Student: An arginine projects from a helix of the target, a GPW/gp25 family protein from an unclassified Acidovorax, and our 78-residue minibinder gathers around it.

The target sequence is: MDAIHTITASDWQLAIGQPGKALTGLADIAQCFRVILTTPKGSDPLRPDFGSDVWQYVDWPIAQALPHLVRECWDAITLWEPRVTLESIKPRQGDEPHQVVVAIAWRVAGQGATQNAEVAL

The starting binder is: SRKLYFLVRVKGESYIVAYDLEEERLEFLPGPGESTEELEEAIEEFNELELSPEEVIDFLREELGYEVKKLQEYESFN

The predicted pose of the binder on its target:
């Protein structure tokens, strides 16, 4: 009698596991990006360093703001979401005149699949 | 114009530096209220030596001990 077929759910969790948990984990990480980037530093009195300073650039001409937005998003995500390895941060003009949308390409540390998310600022 | 962007970390703070491929000069791109005399002086020295864009990372790391990372080029930056 082979016990291999009884090692399903737990082994999946250890090996990036069950498809449902993987999708939930990836969505959770993408939501963390949104929270990190849209929370101004100092706005949470329990965590005064949490968040980002992207708000400092909202009134800048977009071409001048873009490299600073890349830096702020990169630093904030790296600091507050250590589960990821960032591959690219690509800000762009959104549909509204003052809207910036940030396209994030990333991987879970130690995994090969590139994931993508967008955050409207 | 086409620029190469670099993230430079000096004493725990991050700054943006750009090499303008048309003007062939390195420049500091400060955010609101940002200034750093050390980096600005290093940029001036780089330009006085007329170093090439391929030398930016090595120069800033070797001469001044900064952490330097090249950012991905973005066409929407012009």

How do they meet?

Tutor: All the structures and binding effects here come from calculation, not experiment. That arginine, target Arg71, touches binder Leu7, Ser14 and Ile16 and forms a salt bridge with binder Glu34. Nearby, binder Arg9 pairs with target Asp75. Toward the binder's end, its Leu71 and Tyr74 rest on target Val70, and its Phe77 on target Leu66. Each mutant is compared with the current lead, initially this design.

Student: What does P30F do in the binder?

Tutor: It is predicted to destabilize the complex. Loop residue Pro30 only grazes target Trp60 and His68, and the mutant cannot be placed reliably, so its contacts are unknown. The loop may need proline's stiffness or lack room for phenylalanine.

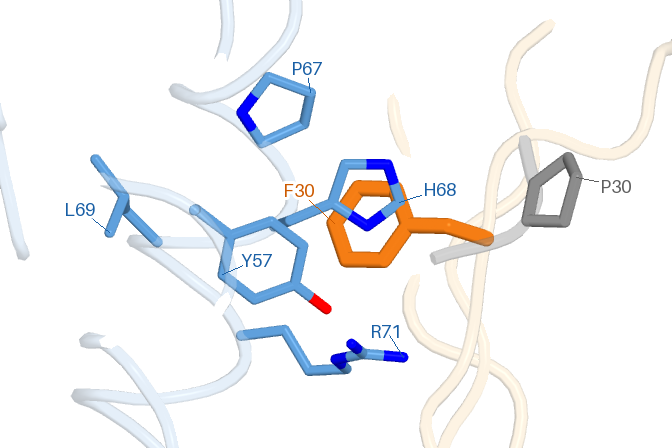
P30F overlaid on the earlier pose, with the old side chain gray, the new one orange, and target residues including Tyr57, Pro67 and His68 blue. Here and below, any dashes link polar atoms that lie close in one sampled model; only those that persist from model to model count as bonds in the text.

Student: What about S14R, I16V and P32E together?

Tutor: That mutant scores below the current lead. Binder Ser14, in a loop, hydrogen-bonds to target Arg71 and Asp75; Ile16, on the second strand, covers target Pro67, His68 and Arg71; and loop residue Pro32 lies against target Tyr57 and Trp60. No dependable pose emerges. Glutamate may suit that aromatic patch poorly, but the effects cannot be separated.

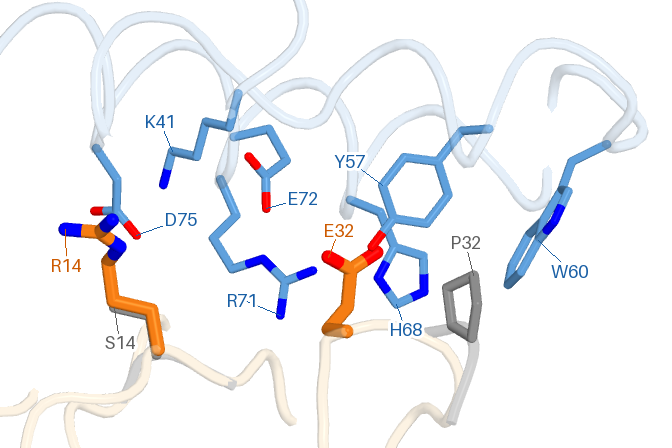
S14R and P32E on the earlier pose, with target Tyr57, Trp60, Arg71 and Asp75.

Student: And Y15A, G31Y and E34M?

Tutor: The calculation disfavors them and leaves the docking uncertain. In the binder's loops, Tyr15 skims target Arg71, and Gly31 skims target Tyr57, Trp60 and His68. Methionine cannot keep Glu34's salt bridge, and replacing glycine restricts the backbone, so either could contribute.

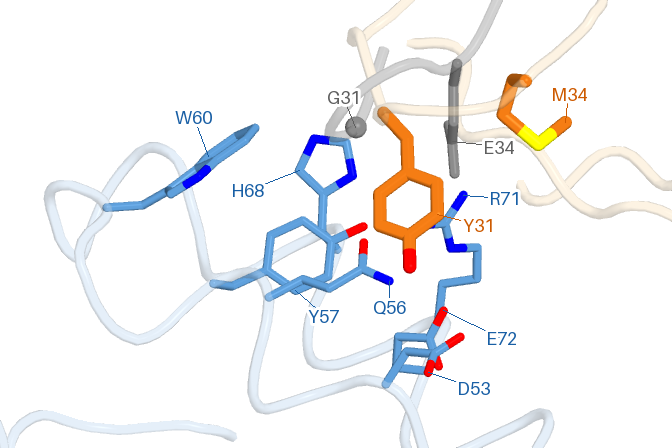
G31Y and E34M superimposed on the earlier pose, near target Tyr57, Trp60 and Arg71.

Student: How do Y15N, L29V and S76T fare?

Tutor: The modelled interface deteriorates, with no clear placement for the binder. The original loop residues only brush target Arg71, His68 and Ala63, respectively, so the contacts do not explain this result.

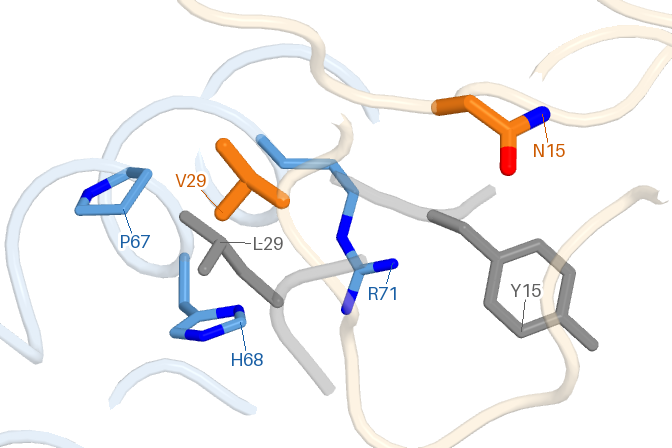
L29V and Y15N beside target Pro67, His68 and Arg71.

Student: Suppose the substitutions are S14D, P30S and E34Y.

Tutor: They are predicted to destabilize the complex, and the new contacts are unresolved. Aspartate would put a negative charge where binder Ser14 hydrogen-bonds to target Asp75. Repulsion is plausible, although the binder also gives up a loop proline and its salt bridge to target Arg71.

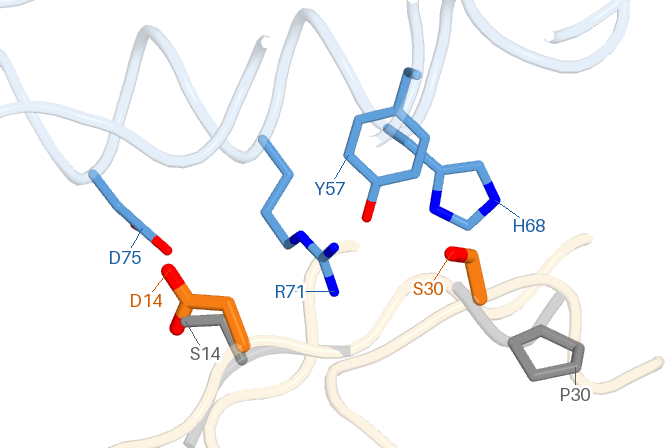
S14D and P30S laid onto the earlier pose, with target His68, Arg71 and Asp75.

Student: What does E34Y do alone?

Tutor: It scores below the current lead, without a trustworthy pose. Neutral tyrosine cannot replace glutamate's charge pairing with target Arg71. That pairing may help this particular design, or the ring may be hard to accommodate.

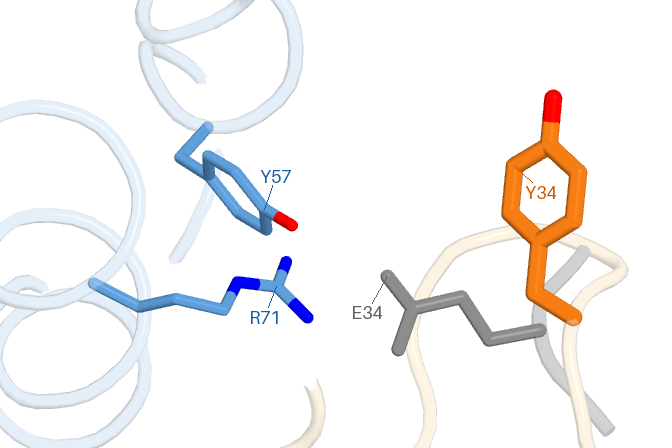
E34Y on the earlier pose, beside target Tyr57 and Arg71.

Student: How about L7A, E34L and Y74F?

Tutor: This mutant is disfavored, and its position on the target is uncertain. Each substitution removes something: alanine shortens a first-strand side chain touching target Arg71, leucine lacks Glu34's charge, and phenylalanine lacks the hydroxyl of Tyr74, a loop residue that hydrogen-bonds to the backbone of target Ile89. Any of these might matter.

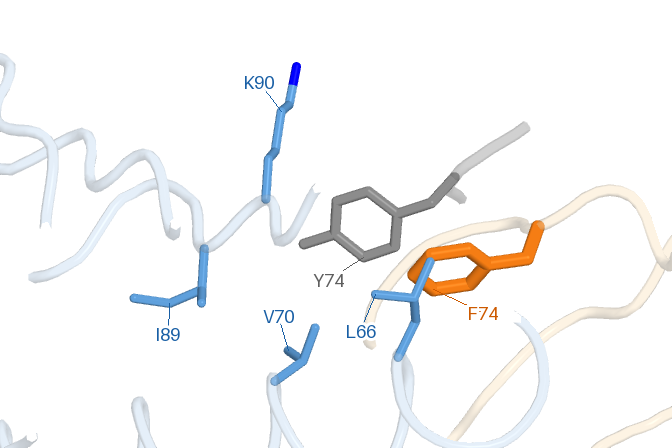
Y74F overlaid on the earlier pose, among target Leu66, Val70, Ile89 and Lys90.

Student: And S14Y by itself?

Tutor: The modelled interface deteriorates, and no convincing arrangement appears. Serine fits closely against target Arg71 and Asp75, so I infer that a bulky ring cannot reproduce its hydrogen bonds in that space.

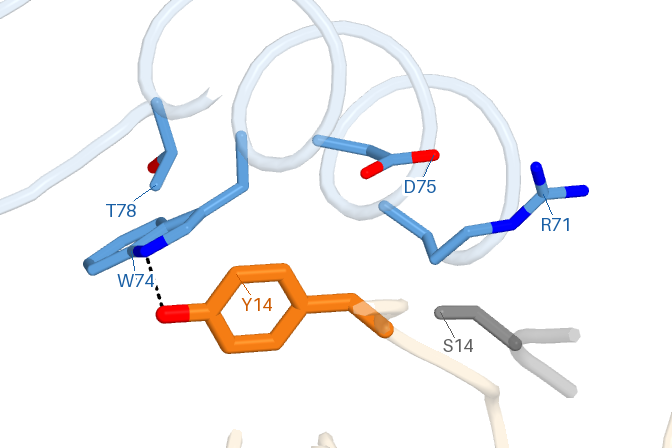
S14Y with target Arg71, Trp74, Asp75 and Thr78.

Student: What happens with S14N, I16L and F77H?

Tutor: This scores about level with the current lead, which stays. Binder Asn14 keeps serine's hydrogen bonds, suggesting that a compact, neutral polar residue fits. Binder Leu16 retains target Pro67 and His68 but loses Arg71, and His77 lacks phenylalanine's steady contact with target Leu66. Elsewhere, binder Pro32 gains target Gln56, while binder Arg9 loses its salt bridge.

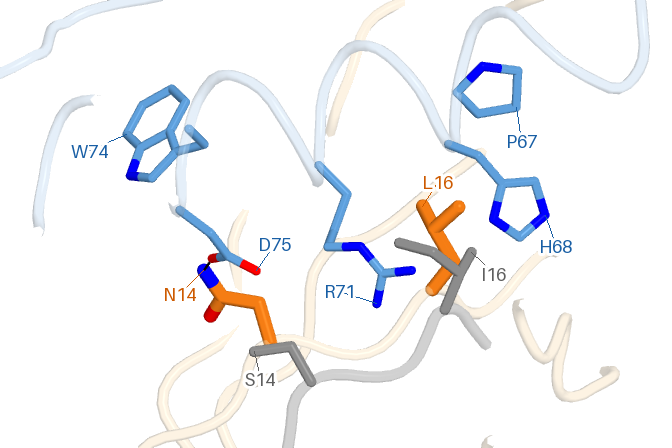
S14N and I16L with target Pro67, His68, Arg71 and Asp75.

Student: What about L7M, Y15P and E23K?

Tutor: The modelled interface improves greatly, and this becomes the current lead, with all three carried forward. Where leucine touches target Arg71, Met7 also reaches target Trp74; its flexible, sulfur-bearing chain plausibly suits the aromatic ring. In the binder's loops, position 15 still only skims Arg71, and position 23 still has no steady contact.

Binder Gln72, Tyr74 and Phe77 gain target Ser88, Pro91 and Arg92, respectively, while Glu34's salt bridge disappears, so that bridge seems dispensable here. Methionine is a tempting explanation, but proline could also shape its loop, and no substitution is isolated.

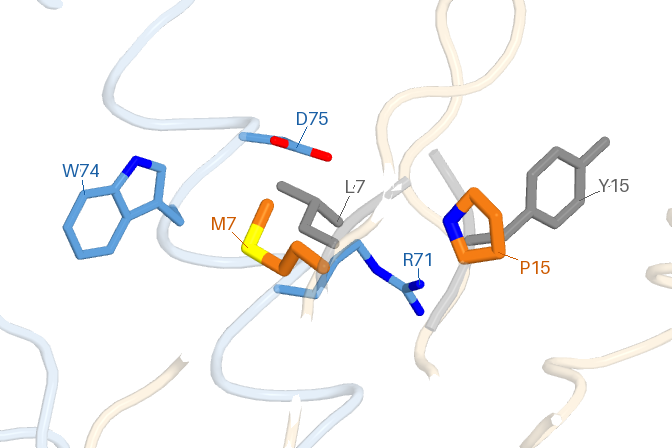
L7M and Y15P near target Arg71, Trp74 and Asp75.

Student: From there, what do P32V, Y74G and N78D do?

Tutor: They score far below the current lead, leaving no reliable pose. Binder Pro32 meets target Tyr57 and Trp60, binder Tyr74 now rests on target Pro91, and terminal Asn78 has no steady partner. Glycine removes a whole ring and loosens the backbone, which may be costly, though valine could also disturb the aromatic patch.

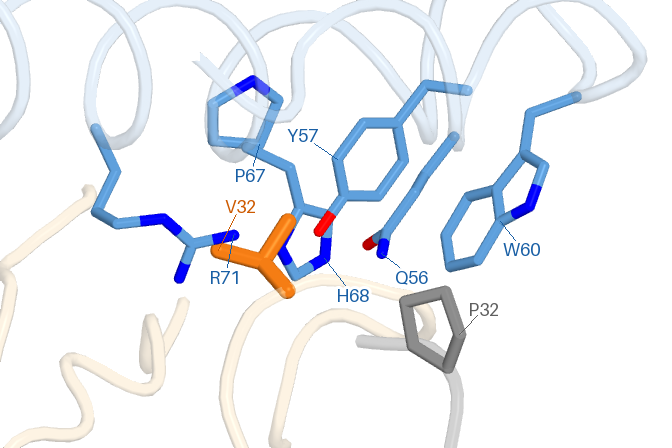
P32V superimposed on the earlier pose, near target Gln56, Tyr57 and Trp60.

Student: And L29H, P30N and N78L?

Tutor: The calculation strongly disfavors them and cannot settle on a placement. In the current lead, binder Leu29 makes a backbone hydrogen bond with target His68, while Pro30 lightly touches target Trp60 and His68. Changing both neighbors may reshape the loop that positions this bond. Contacts offer no explanation for a role of N78L.

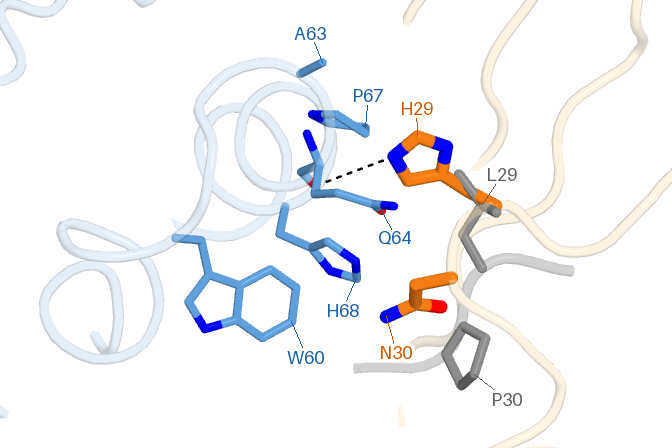
L29H and P30N with target Trp60, Pro67 and His68.

Student: How does the mutant with I16L, G31Q and P32W compare?

Tutor: It is predicted to destabilize the complex severely, and its contacts are undetermined. Leucine at binder position 16 appears in the earlier level-scoring mutant, so suspicion leans toward the loop. The compact glycine-proline pair may make a turn beside target Tyr57 and Trp60 that larger residues cannot.

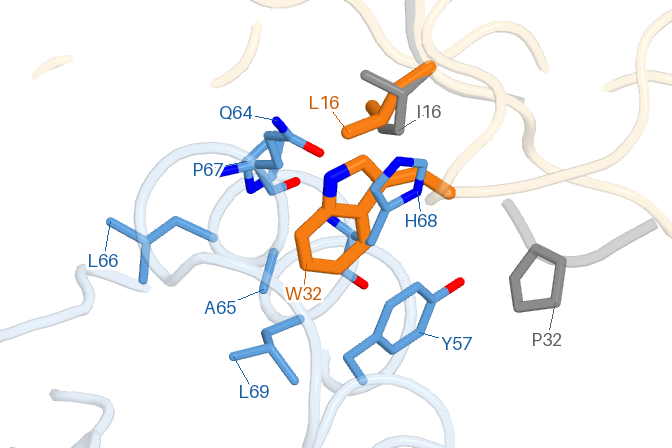
P32W and I16L on the earlier pose, with target Tyr57, Pro67 and His68.

Student: What of I16K, G31Q and F77L?

Tutor: The modelled interface deteriorates sharply, with no credible docking. In the current lead, binder Phe77 nestles among target Ile62, Leu66, Pro91, Arg92 and Gln93, a space leucine may fill less well. Lysine also brings a positive charge to the position facing target Arg71, and the loop glycine is lost, so there are several candidate causes.

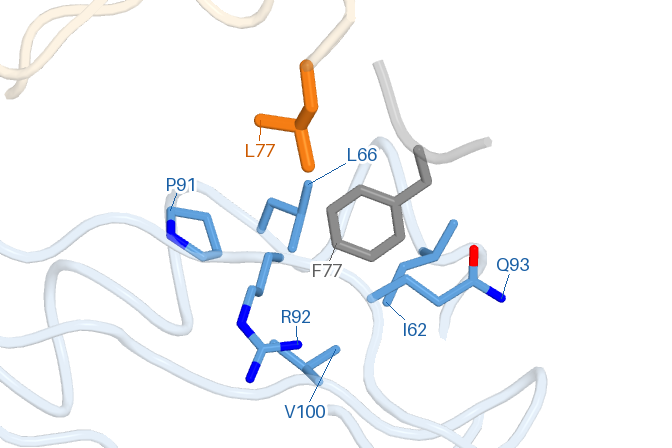
F77L laid onto the earlier pose, among target Ile62, Leu66, Pro91 and Arg92.

Student: And F77L with Y5F and I16P?

Tutor: That scores far below the current lead and cannot be positioned with confidence. Binder Tyr5, on the first strand, lies against target Pro67, as does Ile16. Phenylalanine keeps Tyr5's ring, but proline removes a backbone hydrogen-bond donor from a strand. F77L recurs, though never alone, so its share is unknown.

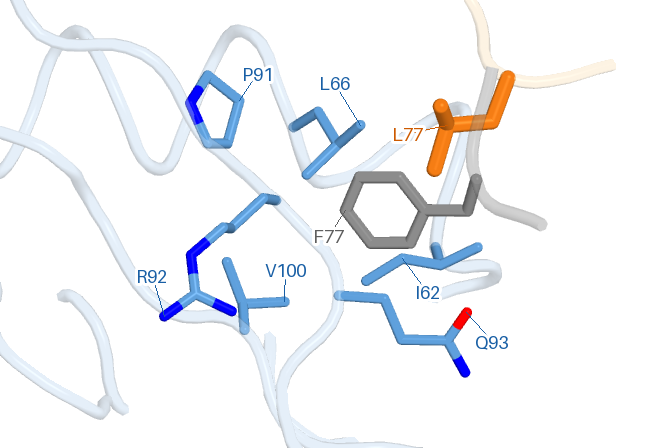
F77L overlaid on the earlier pose, with target Leu66, Pro91, Gln93 and Val100.

Student: What does Q72E do?

Tutor: It is predicted to stabilize the complex and is carried forward into the current lead. In this binder loop, glutamine touches target Ser88, whereas glutamate touches both Ser88 and Lys90 on the target's strand. A negative charge near lysine probably helps, although the model shows no salt bridge. Here the gain belongs to a single substitution.

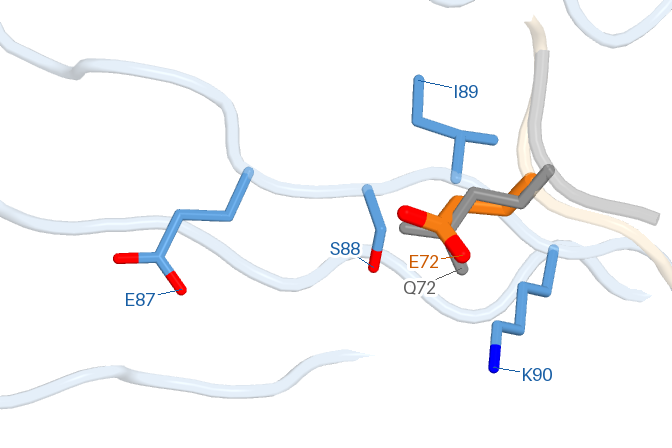
Q72E beside target Glu87, Ser88, Ile89 and Lys90.

Student: How do I16P, P30A and L71M turn out?

Tutor: They are heavily disfavored by the calculation. Binder Pro16 and Ala30 keep their predecessors' contacts, and Met71, in a loop, adds target Pro67 to Val70. Binder Leu29 also reaches Pro67, and binder Glu34 and Glu72 form salt bridges with target Arg71 and Lys90. Against that, binder Ser14, Glu72 and Phe77 lose their packing against target Arg71, Ser88 and Pro91, respectively. These exchanges do not readily explain so large a drop; strain from proline in a strand might.

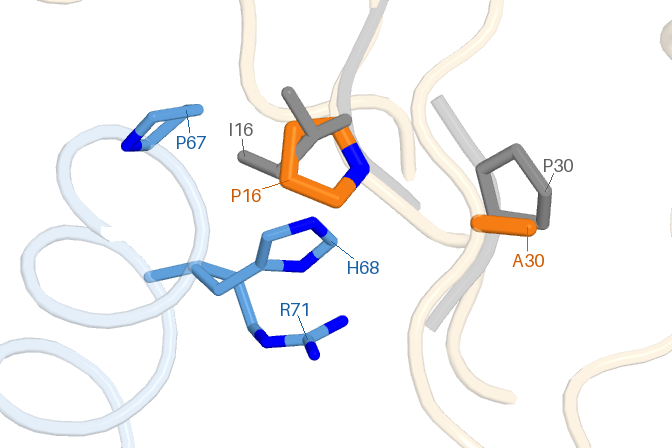
I16P and P30A with target Pro67, His68 and Arg71.

Student: What about M7E?

Tutor: The modelled interface deteriorates greatly. Glutamate still touches target Arg71, but loses Trp74 and sits near the like-charged Asp75. Binder Ser14 loses its hydrogen bond to that aspartate, and binder Lys69 and Leu71 part from target Trp74 and Val70. Repulsion and lost nonpolar contact probably outweigh any attraction to the arginine.

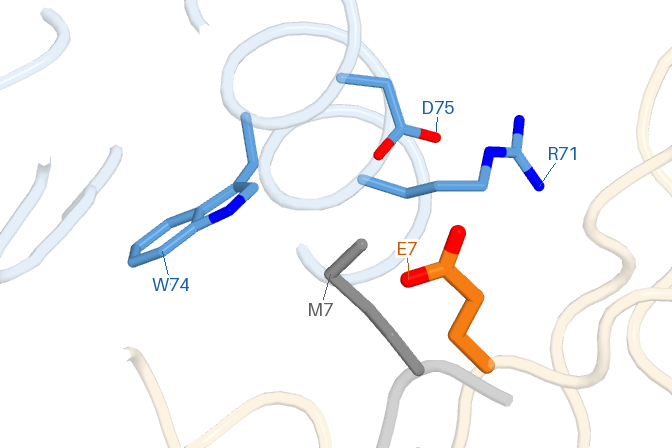
M7E near target Arg71, Trp74 and Asp75.

Student: And L71A, E72L and E73Q?

Tutor: This mutant scores far below the current lead. Binder Ala71 no longer reaches target Val70, and Leu72 meets that valine instead of target Ser88 and Lys90. Binder Gln73 loses glutamate's faint contact with Lys90. Binder Tyr74 gains target Pro67, but binder Lys69 leaves target Trp74. Removing negative charge near the lysine may hurt, consistent with Q72E, though shortening Leu71 could too.

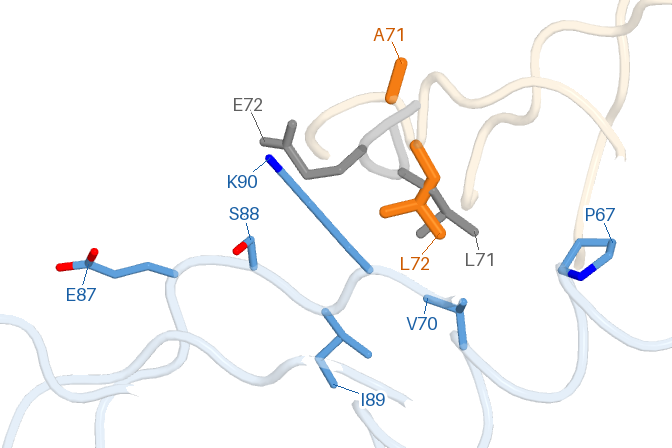
E72L and L71A with target Pro67, Val70, Ser88 and Lys90.

Student: Which design comes out best overall?

Tutor: The one carrying L7M, Y15P, E23K and Q72E. It scores far above the start, and its interface is predicted with confidence.

Its sequence is: SRKLYFMVRVKGESPIVAYDLEKERLEFLPGPGESTEELEEAIEEFNELELSPEEVIDFLREELGYEVKKLEEYESFN

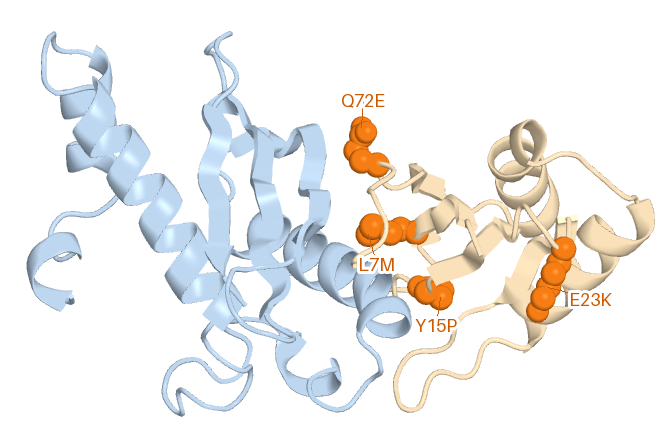
The whole final complex, with the target pale blue, the binder pale orange, and side chains that differ from the start as orange spheres.

Student: So what does this target want from a binder?

Tutor: Along the target's helix, the predictions favor nonpolar contact bordered by polar partners. Binder Met7 spans target Arg71 and Trp74, binder Tyr5 and Ile16 cover target Pro67, and binder Leu71 meets target Val70. Beside target Asp75, they favor a small, neutral hydrogen-bonding residue at binder position 14, with Arg9 supplying a salt bridge.

Along the target's strand, they favor an acidic residue at binder position 72 near target Lys90, and the best design keeps aromatic rings at binder positions 74 and 77 against target Leu66 and Pro91. It also keeps the binder's Pro30, Gly31 and Pro32 loop beside target Trp60.

The clearest things to avoid, judging from single substitutions in the binder, are a negative charge at position 7 and bulky rings at 14, 30 or 34. Less certainly, because those changes come in groups, the predictions also disfavor proline or lysine at 16, remodelling the loop from 29 to 32, and trimming the side chains at 71, 74 and 77.